# Reshaping an antibody against Clostridium Veg protein

The antibody in this study covers a patch of the Clostridium Veg protein that runs from a helix near the N-terminus, across neighbouring strands, to the C-terminal tail. All structures and binding outcomes here come from a model, and none has been measured.

Target sequence: MEKNATIASIKKYLEGHIGEKVTLKANGGRKKIFVDSGVLEGVYPSIFVVRLETGAQRTVTYSYSDILTKTVQLYFGG

Starting antibody Fv: VH: EVKLQESGPSLVKPSQTLSLTCSVTGDSITSDRWSWIRQFPGNRLEYMGFVRATGTVSYNPSLKSRISITRDTSKNQYYLDLNSVTTEDTAVYYCANTMYGYWGQGTTVTVSS VL: DIELTQSPATLSVTPGNSVSISCRASQSVDPLGLSELLFWYQQKSHESPRLLIKYASILQSGIPSRFSGSGSGTDFTLSINSVETEDLAVYFCQQSVSDPLTFGGGTKLEIK

A model of the two together, with the target as the first chain:
């Protein structure tokens, strides 16, 4: 059964982790799984931003729905 | 390699303030969250609170009126103050980041007259 | 607060046999769609806790593969296959879902 997580709960959880190191696992479609390390750079009304350590320190942006659908998974603590 | 080291007195009298320091090397205290955890006789662990990378704090409600966690970014240290201690505050005190599994060695604090 | 209940409180095992330790949470520990915000620690006598398992099932780097974690929702298990004498310790579960963060009461593993 789907969890009772809400957008507001996800946003609040991420706000408590701004500036922390994170491992990002994202489904890139077509059998591609993207795994990268970074820092949770910011949490905004509709999106959050991760600064990646790999690939020239680029930022990626996701919505909170991307966590609900497991399009992206975040692991704090490495 | 990240290392955490607690320091402070091992004996505190009832009604006084317990003050501890955690010195962190190998990482910046502004790049993660840093917590205080205590372990009572009999092994029970209690999460006391933490300071976030942003500098804001979160406290266990059971300690809210007595606890203060602060930091000094220039020394890469963070601190615990626990006011109005009683013998029930006797424990081993750890500084930690539990999501990375970083723990200091722990410091035993006894509250006794 | 999320309460974590561990069972059994004490477990005695002959080396080479396997054991399981249970942790039950009073509320789901997966409200964010992560694997599970449930962690397992080992604490040997006179030592600091050592992280074994993160996110319910991910083995921490440097931990022997005889340790594993499983479970979801509110029911979680730490398994130790082929217990060794150095596994004598107290084992704790810990949740990172909501403040205050909480630990289980511990399970003492004794070696026969």
């Amino acid at each position: 059964m789907e969890k009772n997580a809400t957008i507001a709960s996800i946003k609040k959880y991420l706000e408590g982790h701004i500036g922390e190191k994170v491992t990002l696992k994202a489904n890139g479609g077509r059998k591609k799984i993207f795994v990268d390390s970074g820092v949770l750079e910011g949490v905004y009304p509709s999106i959050f931003v991760v600064r990646l350590e790999t690939g020239a320190q680029r930022t990626v942006t996701y919505s909170y729905s991307d966590i609900l659908t497991k399009t992206v998974q975040l692991y704090f603590g490495g | 390699e990240v290392k955490l080291q607690e320091s402070g007195p091992s004996l505190v009298k009832p009604s006084q303030t317990l003050s501890l320091t955690c010195s962190v090397t190998g990482d910046s205290i502004t790049s993660d969250r840093w917590s205080w955890i205590r372990q009572f006789p009999g092994n029970r662990l209690e999460y006391m609170g933490f300071v976030r990378a942003t500098g804001t704090v979160s406290y266990n409600p059971s300690l809210k009126s007595r606890i203060s966690i602060t930091r000094d970014t220039s020394k890469n240290q963070y601190y615990l103050d626990l006011n109005s201690v009683t013998t029930e505050d006797t424990a081993v005190y750890y500084c930690a980041n539990t999501m990375y599994g970083y723990w200091g060695q722990g410091t035993t604090v006894t509250v006794s007259s | 607060d999320i309460e974590l209940t561990q069972s059994p409180a004490t477990l005695s095992v002959t080396p080479g046999n396997s054991v399981s330790i249970s942790c039950r949470a009073s509320q789901s520990v997966d409200p964010l769609g992560l694997s599970e915000l449930l962690f397992w620690y080992q604490q040997k006598s006179h030592e600091s806790p050592r992280l074994l398992i993160k996110y319910a099932s991910i083995l921490q780097s440097g931990i022997p593969s005889r340790f594993s974690g499983s479970g979801s929702g509110t029911d979680f298990t730490l398994s130790i296959n082929s217990v060794e004498t150095e596994d004598l310790a107290v084992y704790f579960c810990q949740q990172s879902v909501s403040d205050p963060l909480t630990f289980g009461g511990g399970t003492k593993l004794e070696i026969k």

Antibody residues carry H: for the heavy chain or L: for the light chain, and residues without a prefix belong to the target. Numbering is sequential along each chain. Each trial alters the working design, the best so far, and is compared with it.

## L:Pro31→Leu

What does leucine do at this position in CDR-L1? It is predicted to be helpful. The proline has no lasting contact with the target, whereas leucine lies against Ser9, Ile10 and Tyr13 on the helix. Covering that largely nonpolar surface probably explains the gain, and the substitution joins the working design.

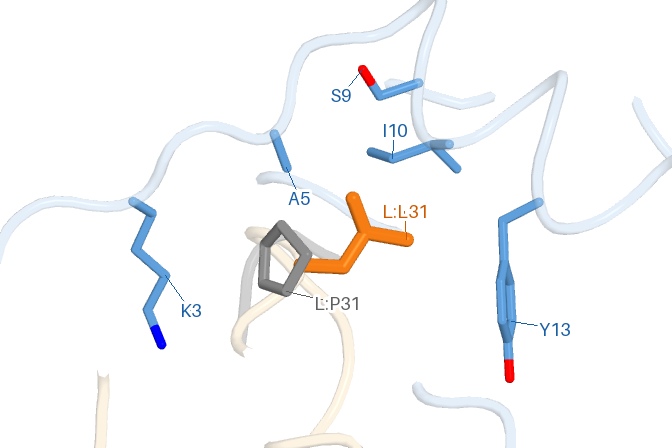
L:Pro31→Leu beside Ser9, Ile10 and Tyr13, with the old side chain gray, the new one orange and target residues blue. Here and below, any dashes link polar atoms that lie close in one sampled model; only those that persist from model to model count as bonds in the text.

## H:Thr54→Ala

How does alanine fare here in CDR-H2? Computed binding goes down. Threonine rests against Ile18, and the shorter alanine no longer reaches the target. Losing that packing seems to outweigh a new contact between L:Leu32 and Thr6, so threonine stays.

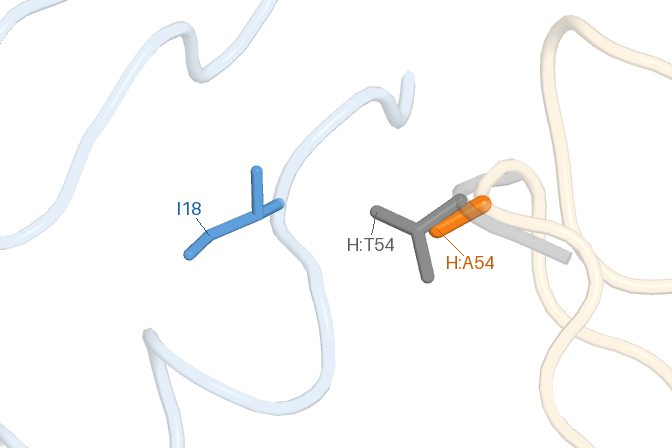
H:Thr54→Ala near Ile18.

## H:Ser31→Tyr

What follows from an aromatic ring in CDR-H1? Computed binding is about the same. Serine only grazes Gly19, Glu20 and Lys21, while tyrosine leans on Lys21 and Val39. Neighbouring H:Asp32 also gains hydrogen bonds to the backbone of Gly19 and Lys21. The extra contacts bring no evident benefit, and serine is kept.

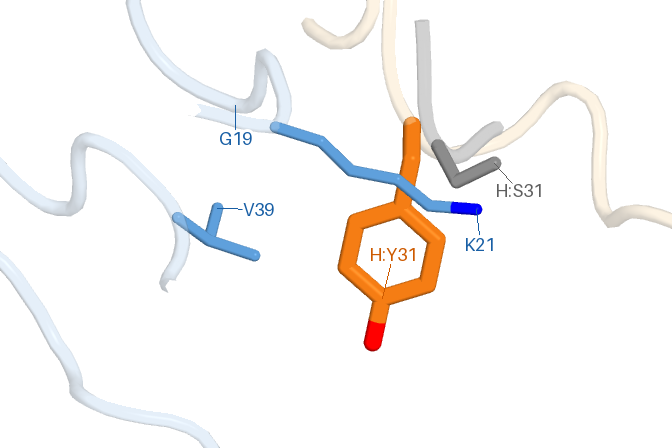
H:Ser31→Tyr with Gly19, Lys21 and Val39.

## L:Asp30→Glu

Does the length of this acidic CDR-L1 side chain matter? The substitution is predicted to be harmless, without being helpful. Both residues carry the same charge and neither engages the target steadily. Aspartate remains.

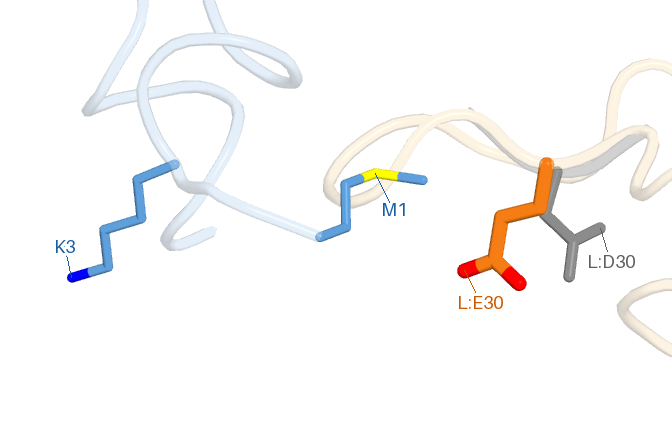
L:Asp30→Glu near Met1 and Lys3.

## L:Gly33→Tyr

What happens when this CDR-L1 glycine acquires a side chain? The variant is predicted to bind more weakly. Glycine brushes Ile67, Leu68 and Lys70. Tyrosine settles against Leu68, but L:Leu31 loses contact with Ser9. The ring may displace the loop, or the backbone may need glycine's flexibility. The working design keeps glycine.

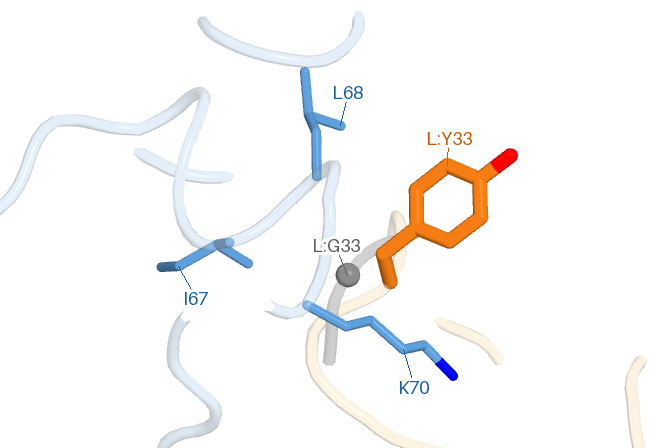
L:Gly33→Tyr beside Ile67, Leu68 and Lys70.

## H:Tyr100→Phe

What is the effect of removing this hydroxyl in CDR-H3? Computed binding holds roughly steady. Both rings lie along Gly77 and Gly78 in the tail. Phenylalanine also meets Lys21, and L:Leu32 picks up Thr6. The hydroxyl appears dispensable, but with nothing gained, tyrosine stays.

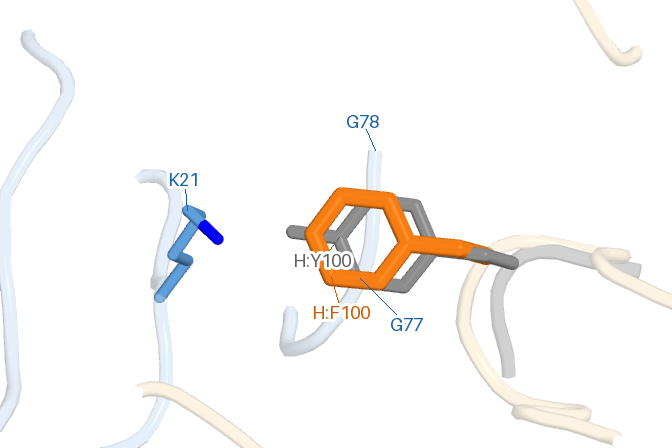
H:Tyr100→Phe with Lys21, Gly77 and Gly78.

## H:Ser31→Thr

How does threonine compare with serine in CDR-H1? It is predicted to be harmful. Where serine skims the surface, threonine presses against Lys21, and H:Asp32 gains a salt bridge and a hydrogen bond with that lysine. However, H:Arg52 loses contact with Gly16. Size alone is an unlikely cause, since tyrosine is tolerated. Threonine's branching next to the backbone may instead shift the loop. The substitution is dropped.

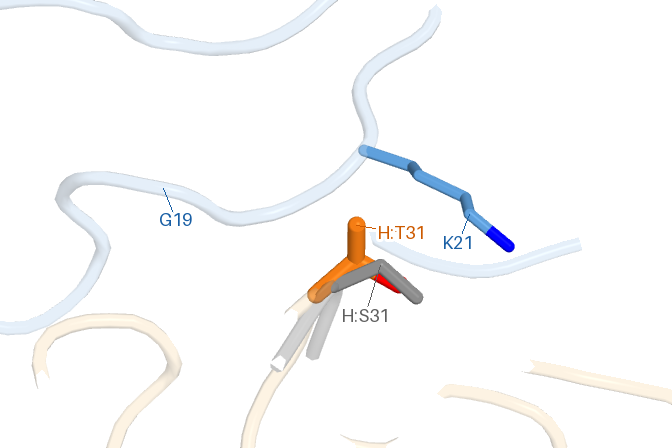
H:Ser31→Thr next to Gly19 and Lys21.

## L:Ser35→Pro

What does proline do at this point in CDR-L1? Computed binding goes up. Serine hydrogen-bonds to Tyr75, and proline replaces that bond with nonpolar contact against the same residue. An exposed hydrogen bond competes with water and can be worth little, while proline suits an aromatic neighbour and may stiffen the loop. It is carried forward.

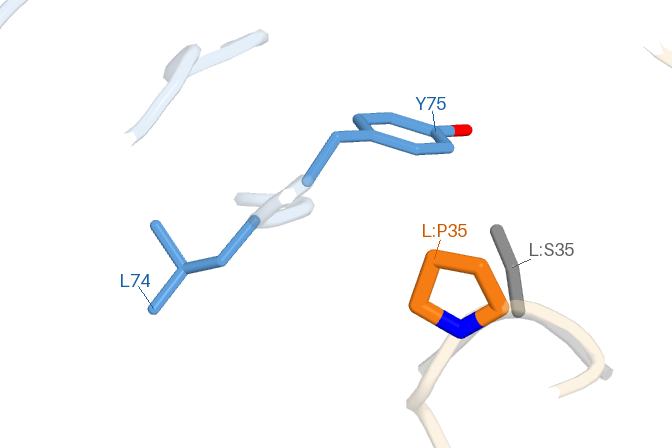
L:Ser35→Pro beside Leu74 and Tyr75.

## H:Met99→Phe

How does a ring compare with a flexible chain in CDR-H3? The variant is predicted to bind more tightly. Methionine touches Phe76, whereas phenylalanine contacts both Phe76 and His17. H:Arg33 also comes to rest against His17. A flat, rigid side chain plausibly fits these aromatic residues better, and it enters the working design.

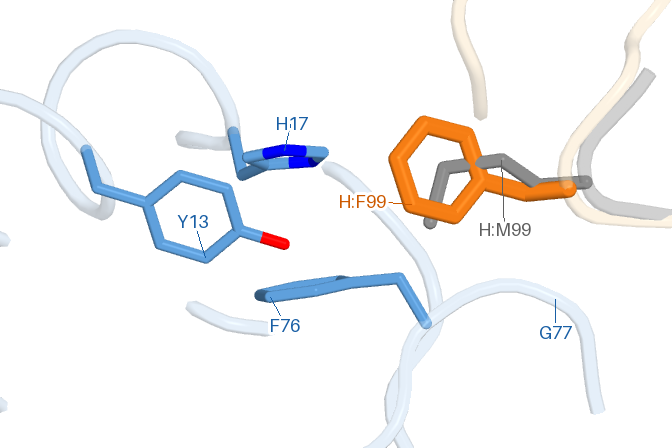
H:Met99→Phe among Tyr13, His17, Phe76 and Gly77.

## L:Leu32→Gly/L:Leu37→Ala

What comes of shortening both CDR-L1 leucines together? The pair is predicted to be helpful. L:Leu32 sits against Thr6 and L:Leu37 against Tyr13, and their replacements make only glancing contact. Yet L:Leu34 now meets Ile10, L:Pro35 reaches Leu74 and L:Tyr55 leans on Phe76, although H:Arg33 loses its packing against His17.

Less bulk may let the light chain seat itself better. Neither substitution is tested alone, so the credit belongs to the pair, and both are kept.

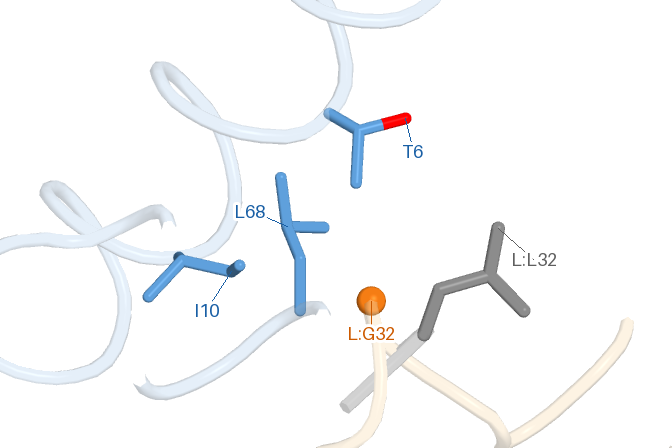
L:Leu32→Gly with Thr6, Ile10 and Leu68.

## H:Tyr100→Ser

What if a small polar residue replaces this CDR-H3 ring? Computed binding hardly changes. Serine keeps contact with Gly77 but gives up Gly78, and L:Tyr55 loses its packing against Phe76. Together with the phenylalanine trial, this suggests that the position is permissive. Tyrosine is retained.

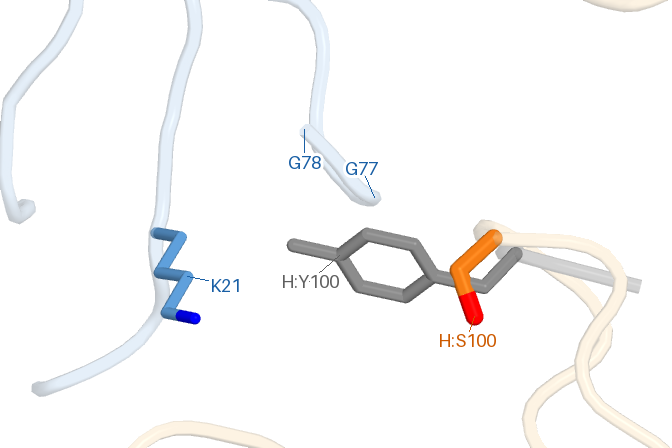
H:Tyr100→Ser near Lys21, Gly77 and Gly78.

## H:Phe99→Gln/L:Leu31→Ile

How do these CDR-H3 and CDR-L1 substitutions fare together? They are predicted to be harmless, though no better. Glutamine keeps the Phe76 contact and trades His17 for a hydrogen bond to Glu20. Isoleucine covers Ser9 and Tyr13 as leucine does and adds Ile10, while L:Lys54 gains packing against Gly78. Both substitutions could be neutral, or one could offset the other. Neither is adopted.

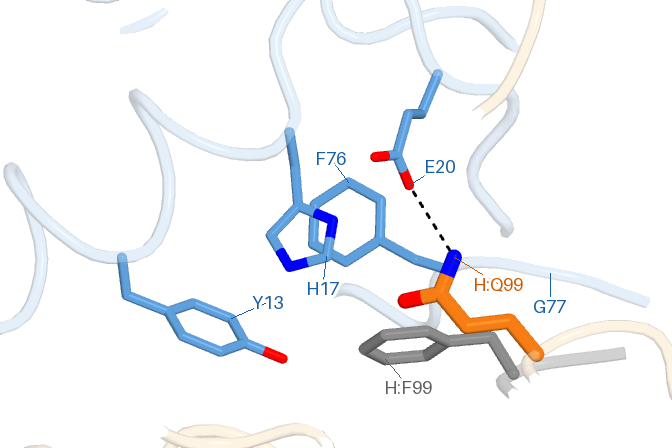
H:Phe99→Gln with Tyr13, His17, Glu20 and Phe76.

## H:Thr54→Ile

What does a larger, nonpolar residue do here in CDR-H2? Computed binding stays about level. Isoleucine contacts Ile18 just as threonine does. Given the loss with alanine, reaching Ile18 seems to matter more than having a hydroxyl. Threonine stays.

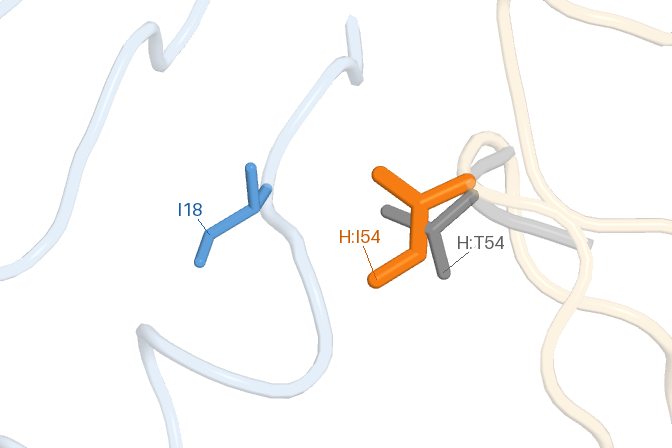
H:Thr54→Ile beside Ile18.

## H:Ser58→Ala

Does this CDR-H2 hydroxyl matter? Removing it is predicted to make little difference. Neither serine nor alanine holds a contact with the target, and the working design is unchanged.

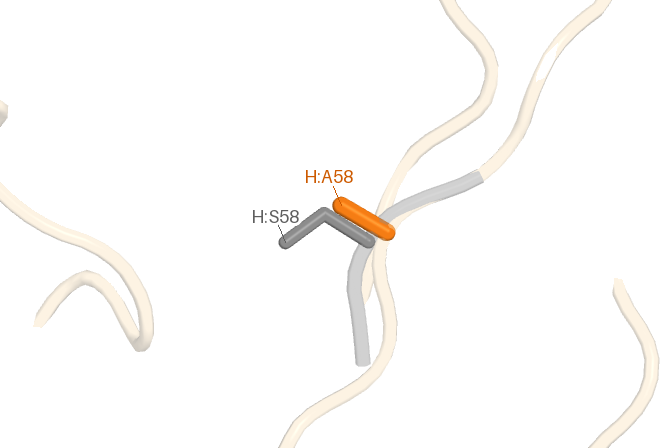
H:Ser58→Ala, with no target residue close enough to show.

## H:Ser31→Asn

How does an amide side chain fare in CDR-H1? The variant is predicted to bind about as tightly. Asparagine turns serine's light touch into firmer contact with Lys21. Tyrosine and threonine do so too, and none improves computed binding. Asparagine and tyrosine both lack threonine's branching next to the backbone, which may be why they are tolerated. Serine remains.

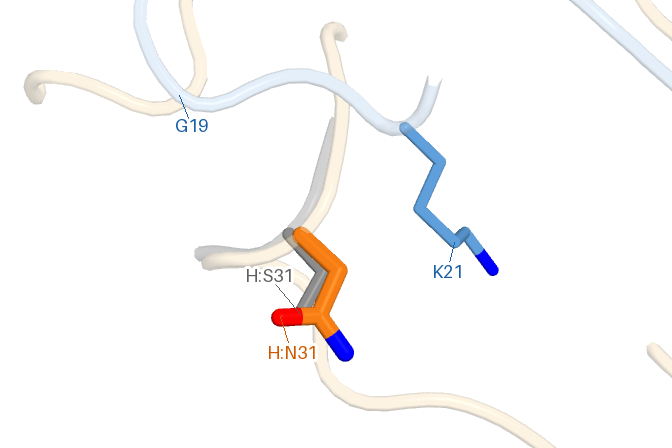
H:Ser31→Asn near Gly19 and Lys21.

## The resulting design

The best design combines H:Met99→Phe with L:Pro31→Leu/L:Leu32→Gly/L:Ser35→Pro/L:Leu37→Ala. It is predicted to bind far more tightly than the starting antibody, and its interface is modelled with confidence.

Final sequence: VH: EVKLQESGPSLVKPSQTLSLTCSVTGDSITSDRWSWIRQFPGNRLEYMGFVRATGTVSYNPSLKSRISITRDTSKNQYYLDLNSVTTEDTAVYYCANTFYGYWGQGTTVTVSS VL: DIELTQSPATLSVTPGNSVSISCRASQSVDLGGLPEALFWYQQKSHESPRLLIKYASILQSGIPSRFSGSGSGTDFTLSINSVETEDLAVYFCQQSVSDPLTFGGGTKLEIK

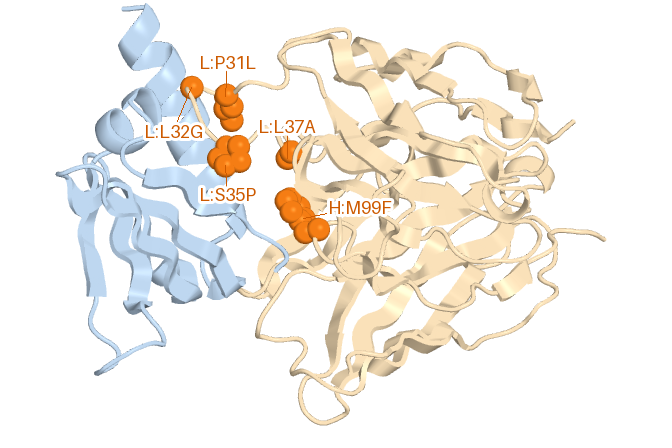
The final complex, with the target pale blue, the antibody pale orange and side chains that differ from the start as orange spheres.

## What this target wants from a binder

The predictions favor nonpolar contact with the target's helix and aromatic residues. Leucine at L:31 covers Ser9 and Tyr13, while L:Leu34 meets Ile10, Tyr13 and Ile67. Proline at L:35 lies along Gln73, Leu74 and Tyr75, and phenylalanine at H:99 contacts His17 and Phe76. Small residues at L:32 and L:37 are favored as a pair. H:54 seems to need enough side chain to reach Ile18, as threonine and isoleucine do.

Other contacts are present at both start and finish, though their importance is untested. H:Asp27 and H:Arg33 form salt bridges with Lys21 and Glu20, respectively. L:Tyr55 and L:Ile58 flank Tyr75, and L:Tyr55 and L:Lys54 hydrogen-bond to the backbone of Phe76 and Gly78.

The predictions disfavor alanine at H:54, threonine at H:31 and tyrosine at L:33, and show little preference among the residues tried at L:30, H:58 and H:100. Overall, they appear to reward a well-seated interface more than added contacts alone.